Interviewer: The target is the flagellar secretion chaperone FliS from Spirochaetota.

Target sequence: MEGYQSYKEVDIETASGLKLVVMLYQGAIRFLGMAKEAIRDKKLDLAHNNLLKAQDIVLELISSLNFEAGEIAQNLYSLYMYMNRRLIEANVAKDTTIIDEVTKLLNTLKEAWETLLAQQRGDVRDEQKNLNLLG

Starting binder: PSLKEKLEQAFKDFDDAIDGALRSLKLGASLLAADPGDKGAKKMISRSIKKMLDILQAYEQRVIDLRAADAQ

Predicted complex (target, then binder):
């Protein structure tokens, strides 16, 4: 009996959770870039929609935090809540400098998680090699 | 310096400070990847994220102060 949906938790200590976090960051960064371009082109409805999409990703990151990670999760929560507020303010003011602030933070975190993810991925070749021996 | 120049410097200082936090964050991530039970690495990551938040809050206050001073 299947009574619940599978949930993806945002957890920097697992390869699948960490990969999801990096993908979400990249998506948010892309929406922020498109919002900046839209503001520069005076396409404010397009900017509004892209900022909302980036905000939705930040809200997903917040809702997916695993607080069993302790202080890391608590500090990420505080940082994501700050990003959420700043994205609202960026959208109200159409302020590309605030977009740059949030983009900088997301890129900074993304680089760190990619470092962690790359180390975990180093074992993939050994698994593939073992599978070849079985076949 | 103009308000524009002051705001540009404030952002540059923020950007540079975040790069400092990134170096610590990446080191913590590397240590944690090598040893997932490394409590020191977890503390380094936690403190680096907290420092990013502190840098943000200081930067936001600095922008508020610069705009307020210019408006008088």
């Amino acid at each position: 009996m299947e009574g619940y949906q599978s949930y993806k938790e945002v957890d920097i200590e697992t390869a699948s959770g960490l990969k999801l976090v990096v993908m979400l960051y990249q998506g948010a960064i892309r929406f922020l870039g498109m919002a900046k371009e839209a503001i520069r082109d005076k396409k404010l409805d397009l900017a509004h929609n892209n900022l909302l999409k980036a905000q939705d990703i930040v809200l997903e990151l917040i809702s997916s935090l695993n607080f069993e990670a302790g202080e890391i999760a608590q500090n990420l929560y505080s940082l994501y809540m700050y990003m959420n507020r700043r994205l609202i303010e960026a959208n109200v003011a159409k302020d590309t400098t605030i977009i740059d602030e949030v983009t900088k933070l997301l890129n900074t975190l993304k680089e760190a998680w990619e470092t962690l993810l790359a180390q975990q991925r180093g074992d993939v070749r050994d698994e593939q090699k073992n599978l070849n021996l079985l076949g | 310096p103009s308000l524009k120049e002051k705001l540009e410097q404030a952002f540059k200082d923020f950007d540079d400070a975040i790069d400092g936090a990134l170096r610590s964050l990446k080191l913590g991530a590397s240590l944690l990847a090598a040893d997932p039970g490394d409590k020191g690495a977890k503390k380094m990551i936690s403190r680096s994220i907290k420092k990013m938040l502190d840098i943000l809050q200081a930067y936001e206050q600095r922008v508020i102060d610069l705009r307020a001073a210019d408006a008088q």

Designer: All structures and binding outcomes here are computed, not measured.

Interviewer: The first variant puts glutamate in place of binder Asp19, which forms a salt bridge with target Lys104, and methionine in place of Ile49, which contacts target Asn75, Leu76, Leu79 and Trp113. Tighter or looser binding?

Designer: Far looser, by prediction. Both keep their partners and methionine adds target Ile72, but binder Leu53 loses target Tyr82, perhaps because the second helix shifts. The starting design remains the template, our best so far.

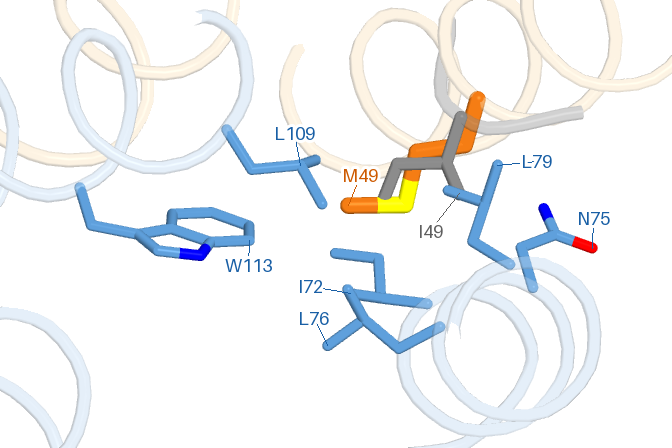
Methionine (orange) in place of Ile49 (gray), with target Ile72, Asn75, Leu76, Leu79 and Trp113 (blue). In every panel, a dashed line is a polar contact in that particular model; the description keeps to bonds found in a majority of the models.

Interviewer: Take methionine in place of Leu22, which touches target Thr108 and Glu111, and lysine in place of Leu53, which touches target Ser78, Leu79 and Tyr82. Better, worse or the same?

Designer: Far worse, with no reliable placement predicted. Burying lysine's charge in a largely nonpolar patch could be costly, though either swap may be responsible.

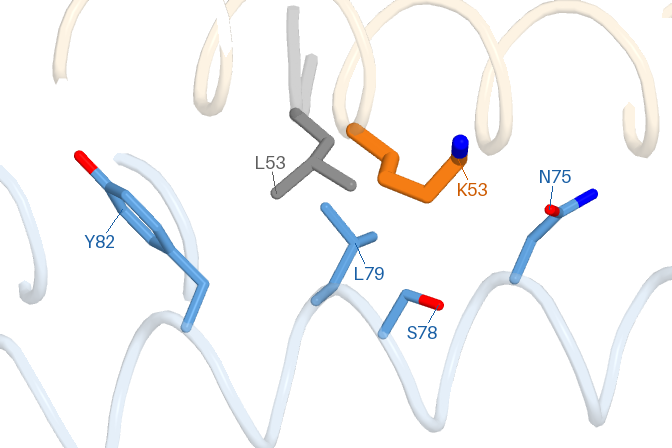
Lysine in place of Leu53, with target Ser78, Leu79 and Tyr82.

Interviewer: Binder Lys26 pairs with target Glu111, and binder Lys50 grazes target Asn75. Is leucine in place of Lys26, with arginine in place of Lys50, deleterious?

Designer: Yes, predicted binding weakens. Leucine meets target Glu111 and Ala112, and arginine rests on Asn75, which may not repay the lost salt bridge.

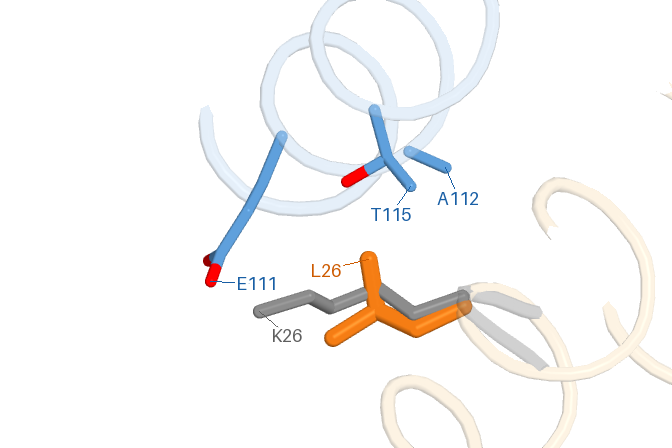
Leucine in place of Lys26, with target Glu111, Ala112 and Thr115.

Interviewer: Next is tyrosine in place of Phe14, against target Glu101 and Lys104, and alanine in place of Ser46, which touches target Glu71 and Ile72 and hydrogen-bonds to Asn75. Tighter or looser?

Designer: Tighter in the model, so this becomes the template. Tyrosine adds a hydrogen bond to Glu101's backbone. Alanine keeps the packing and backbone bond, losing only the side-chain bond. Neither can take sole credit.

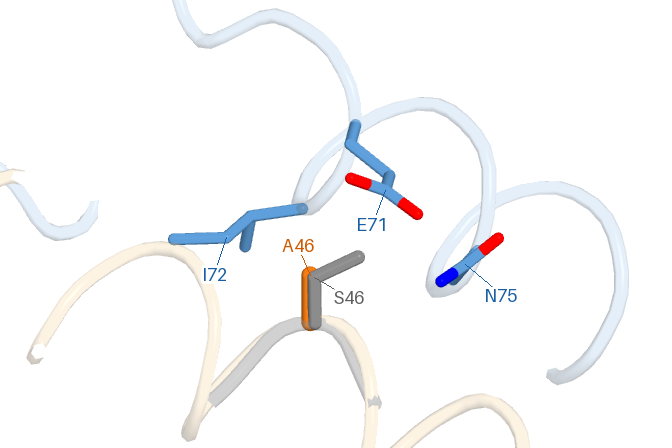
Alanine in place of Ser46, with target Glu71, Ile72 and Asn75.

Interviewer: How does a variant compare with tyrosine in place of Ser30, which hydrogen-bonds to target Gln119, and glutamine in place of Tyr59, which rests on target Glu101?

Designer: It is predicted to be much worse. The new tyrosine only brushes target Thr115 and Gln119, and glutamine finds no lasting partner. Binder Phe11 and Tyr14 also lose interactions with Glu101, suggesting that this end loosens.

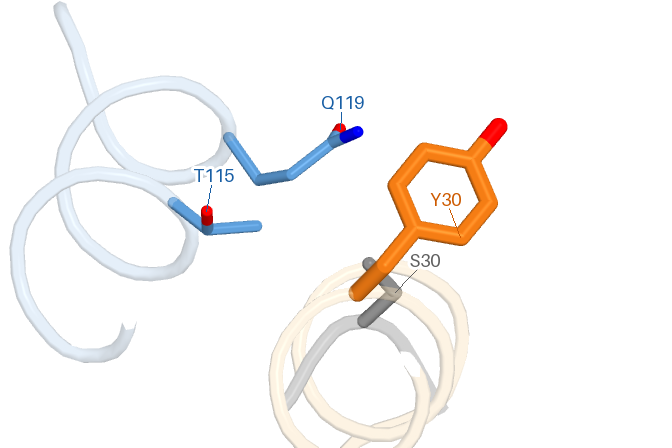
Tyrosine in place of Ser30, with target Thr115 and Gln119.

Interviewer: Does binding suffer with isoleucine in place of Leu32, against target Leu116, and asparagine in place of Ala46, against target Glu71, Ile72 and Asn75?

Designer: Severely, the prediction says. No dependable bound structure emerges, so contacts cannot explain why.

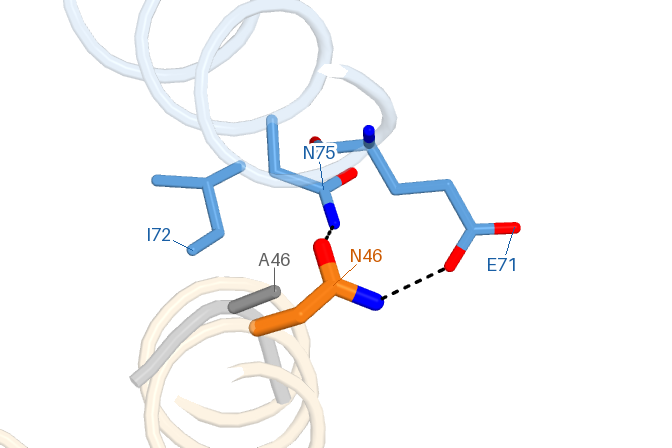
Asparagine in place of Ala46, with target Glu71, Ile72 and Asn75.

Interviewer: Tighter or looser with arginine in place of that same Ala46, plus tryptophan in place of Asp15, a salt-bridge partner of target Lys104?

Designer: Much looser is the expectation, and the binder's position is uncertain. Tryptophan cannot keep the charge pair, but arginine may also contribute.

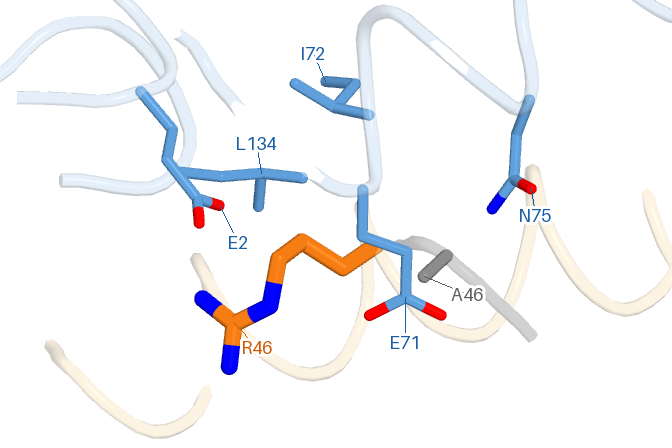
Arginine in place of Ala46, with target Glu71, Ile72 and Asn75.

Interviewer: And lysine in place of Ala46, beside target Ile72, with methionine in place of Leu53, beside target Leu79 and Tyr82: better, worse or the same?

Designer: Far worse as modelled, again without a trustworthy placement. Two packing sites on the second helix change together, leaving the cause open.

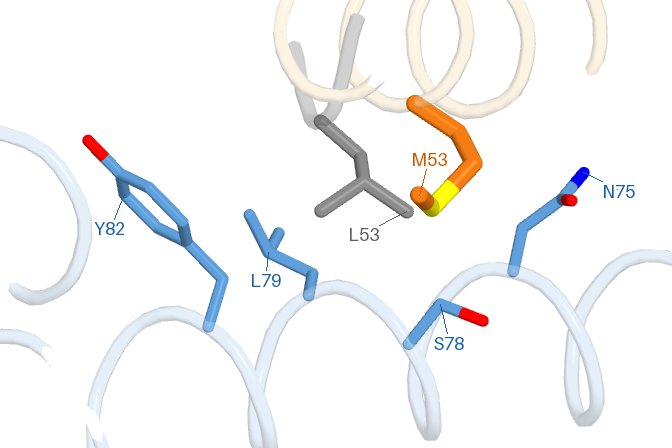
Methionine in place of Leu53, with target Ser78, Leu79 and Tyr82.

Interviewer: Binder Leu22 lies against target Thr108 and Glu111. Is glycine in place of Leu22 deleterious?

Designer: No, it is predicted to be advantageous and joins the template. Glycine hardly reaches Thr108, while binder Ala29 gains contact with target Ala112. Glycine usually destabilizes helices, but removing bulk may let the first helix settle better against the target.

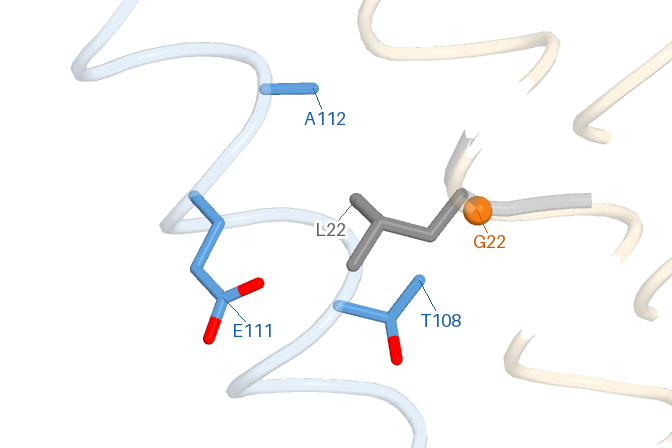
Glycine in place of Leu22, with target Thr108, Glu111 and Ala112.

Interviewer: Consider isoleucine in place of Leu25, which contacts target Leu109, Ala112 and Trp113, with serine in place of Ala46, by target Glu71, Ile72 and Asn75. Tighter or looser?

Designer: Looser, as computed. Serine restores its hydrogen bond to Asn75, but isoleucine misses Leu109. Its branching near the backbone may fit this hydrophobic patch less well.

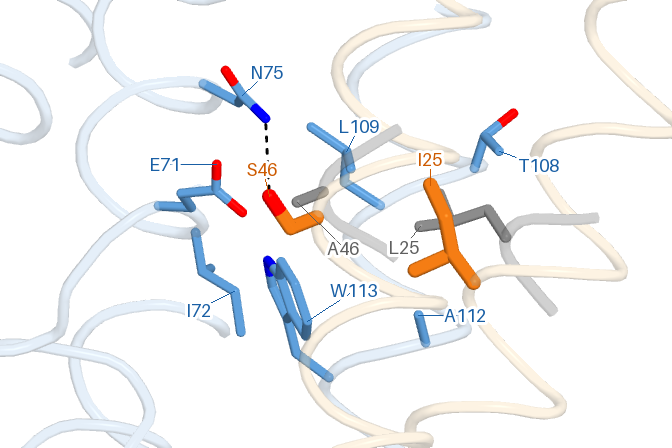
Serine in place of Ala46 and isoleucine in place of Leu25, with target Asn75, Leu109, Ala112 and Trp113.

Interviewer: Binder Ala29 touches target Ala112, and binder Ser30 skims target Thr115. Is phenylalanine in place of each better, worse or the same?

Designer: About the same by prediction, so the template stays. The rings reach target Trp113, Leu116 and Gln119, but binder Phe11, Leu25 and Ala33 lose contacts, possibly cancelling any gain.

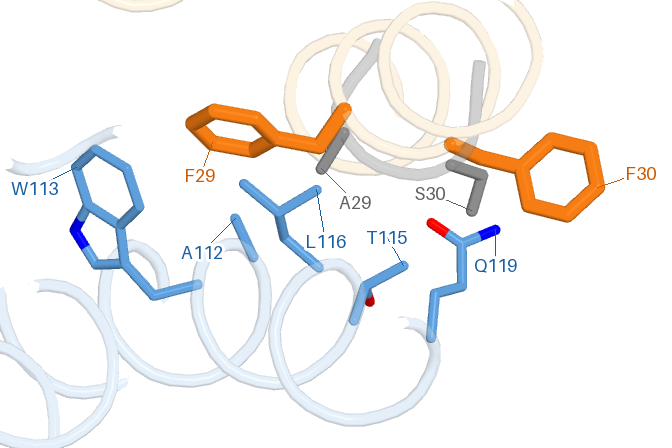
Phenylalanine in place of Ala29 and Ser30, with target Ala112, Trp113, Leu116 and Gln119.

Interviewer: Is serine in place of Ala46, by target Glu71, Ile72 and Asn75, harmful alone?

Designer: No, it is modelled as neutral, and alanine stays. The extra bond to Asn75 brings no evident benefit. That points to binder Ile25 as the likelier culprit in the earlier pair.

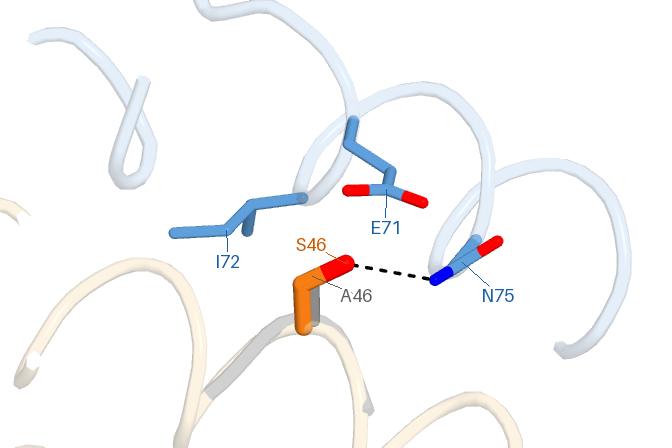
Serine in place of Ala46, with target Glu71, Ile72 and Asn75.

Interviewer: Tighter or looser after serine in place of Ile45, which leans on target Ile72 and Trp113?

Designer: Neither, really, in the prediction. Serine keeps only Ile72, and packing thins elsewhere. A hydrogen bond from binder Ser30 to target Gln119 may compensate.

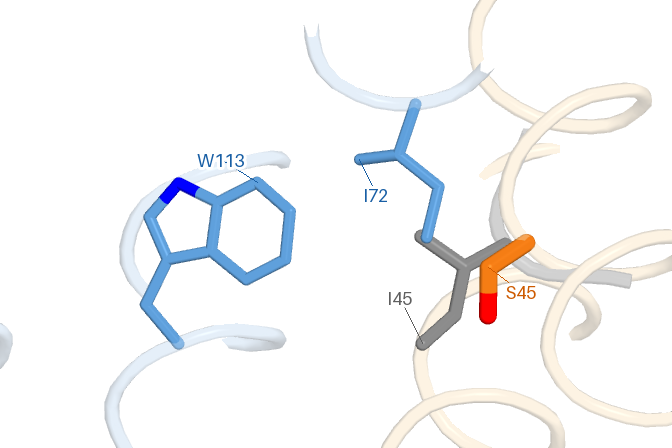
Serine in place of Ile45, with target Ile72 and Trp113.

Interviewer: Binder Glu60 hydrogen-bonds to target Tyr82 and forms salt bridges with target Arg85 and Arg86. How does asparagine in place of Glu60 compare?

Designer: Predicted binding is similar. Asparagine hydrogen-bonds to Tyr82 and Arg86. Relieving repulsion from nearby target Glu89 may offset the lost bridges.

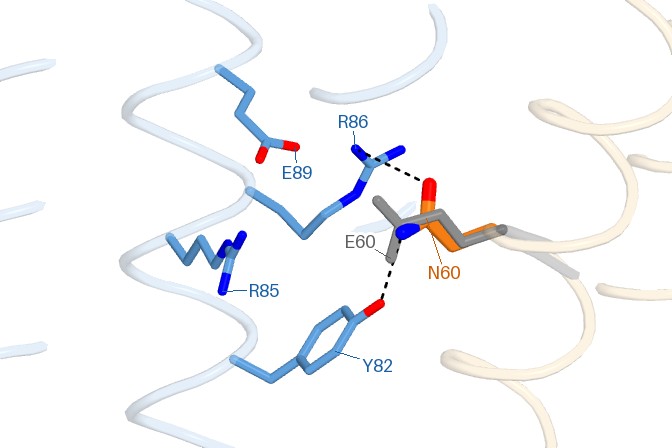
Asparagine in place of Glu60, with target Tyr82, Arg85, Arg86 and Glu89.

Interviewer: Is asparagine in place of Lys42, which touches target Ile72, deleterious?

Designer: No, it is computed to be neutral. The contact survives, so lysine's charge seems dispensable.

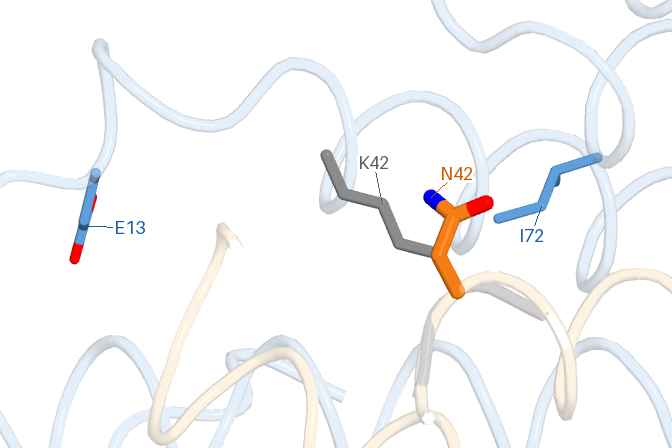
Asparagine in place of Lys42, with target Glu13 and Ile72.

Interviewer: Now phenylalanine in place of Tyr14, which bonds to target Glu101's backbone, and lysine in place of Met44, which has no stable target partner. Tighter or looser?

Designer: Neither, according to the model. Phenylalanine loses the bond but still lies against target Glu101 and Lys104, while the new lysine stays unengaged. The ring may matter more than the hydroxyl, leaving the earlier gain from binder Tyr14 and Ala46 unexplained.

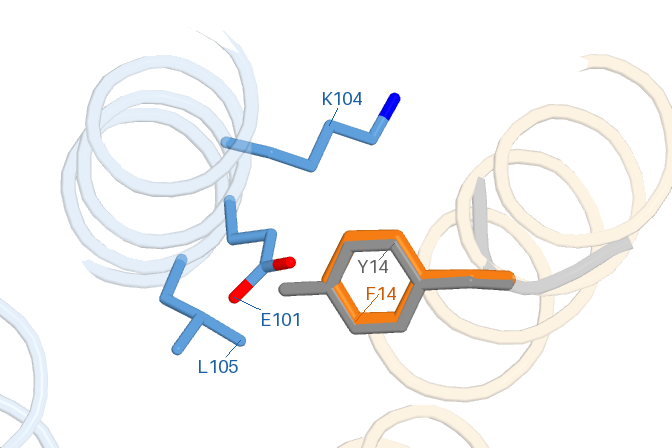
Phenylalanine in place of Tyr14, with target Glu101, Lys104 and Leu105.

Interviewer: Binder Leu56 sits among target Tyr82, Glu101 and Leu105. Is glutamine in place of Leu56 better or worse than the template?

Designer: It is expected to bind about equally. Glutamine hydrogen-bonds to Tyr82 and Glu101 and still touches Leu105, which probably pays for its polarity.

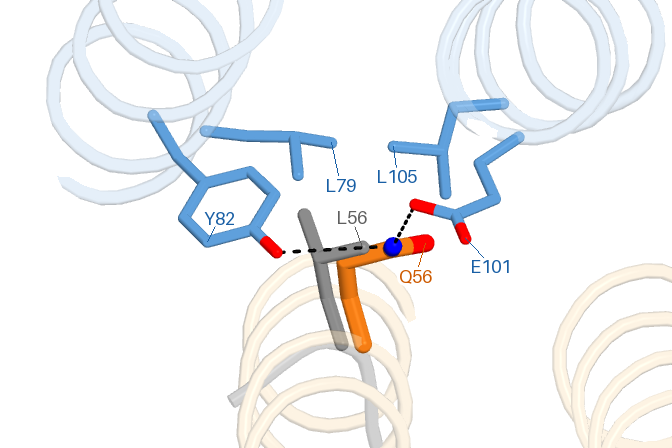
Glutamine in place of Leu56, with target Tyr82, Glu101 and Leu105.

Interviewer: Is valine in place of that Leu56 damaging alongside methionine in place of Ala46, by target Glu71, Ile72 and Asn75?

Designer: No, the pair is predicted to be neutral. Valine loses target Glu101 and other second-helix contacts drop away, without apparent cost. Methionine keeps alanine's contacts, so size alone seems not to explain the poor variants involving position 46.

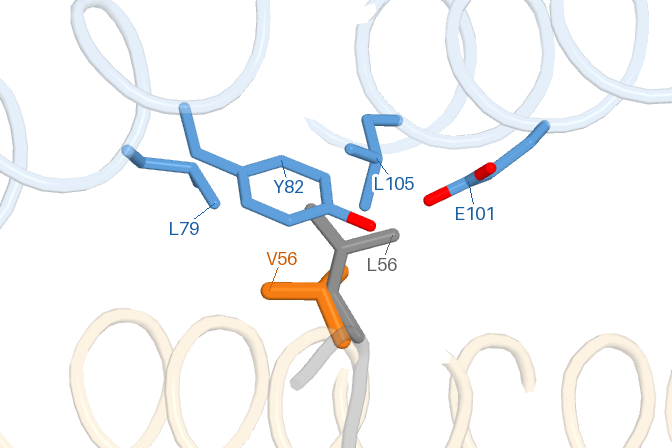
Valine in place of Leu56, with target Tyr82, Glu101 and Leu105.

Interviewer: Tighter or looser with valine in place of Ala29, which touches target Ala112?

Designer: Neither, as modelled. Valine reaches target Trp113 and Leu116, but binder Ile45 and Ile49 lose the former and binder Ala33 the latter, apparently an even trade.

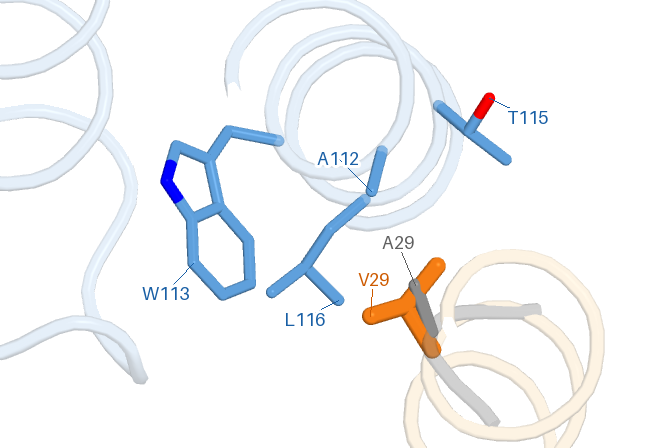
Valine in place of Ala29, with target Ala112, Trp113 and Leu116.

Interviewer: Which design is best overall?

Designer: The template carrying Tyr14, Gly22 and Ala46. It is predicted to bind far better than the start, with a confidently modelled interface.

Its sequence: PSLKEKLEQAFKDYDDAIDGAGRSLKLGASLLAADPGDKGAKKMIARSIKKMLDILQAYEQRVIDLRAADAQ

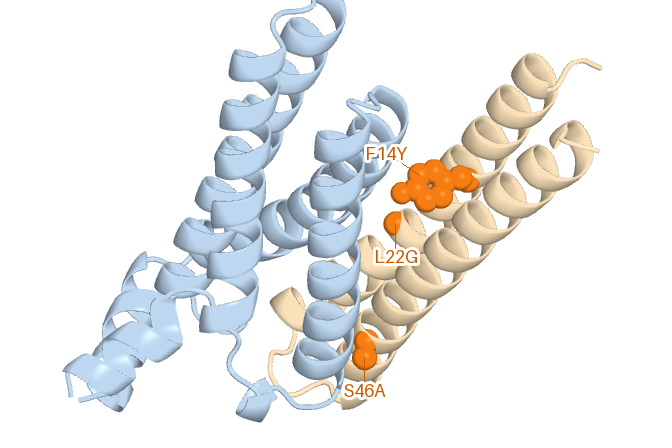
The final complex, with the target pale blue, the binder pale orange and side chains differing from the start as orange spheres.

Interviewer: What does this target want from a binder?

Designer: The predictions favor two helices presenting a hydrophobic face. Binder Ile18, Leu25, Ile49, Met52 and Leu53 cover target Leu79, Tyr82, Leu105, Leu109 and Trp113. Aromatic rings at binder positions 11, 14 and 59 surround target Glu101, and aspartates at 15 and 19 pair with target Lys104.

They also favor glycine over leucine at binder position 22, with alanine or serine at 46, where methionine is tolerated too. Positions 42, 45, 56 and 60 each accept an uncharged polar residue, and extra bulk at 29 brings no gain.

They argue against isoleucine at 25 and, more tentatively, against replacing binder Asp15, Lys26, Ile49, Leu53 or Tyr59, or putting asparagine or a positive charge at 46. All those warnings rest on paired swaps.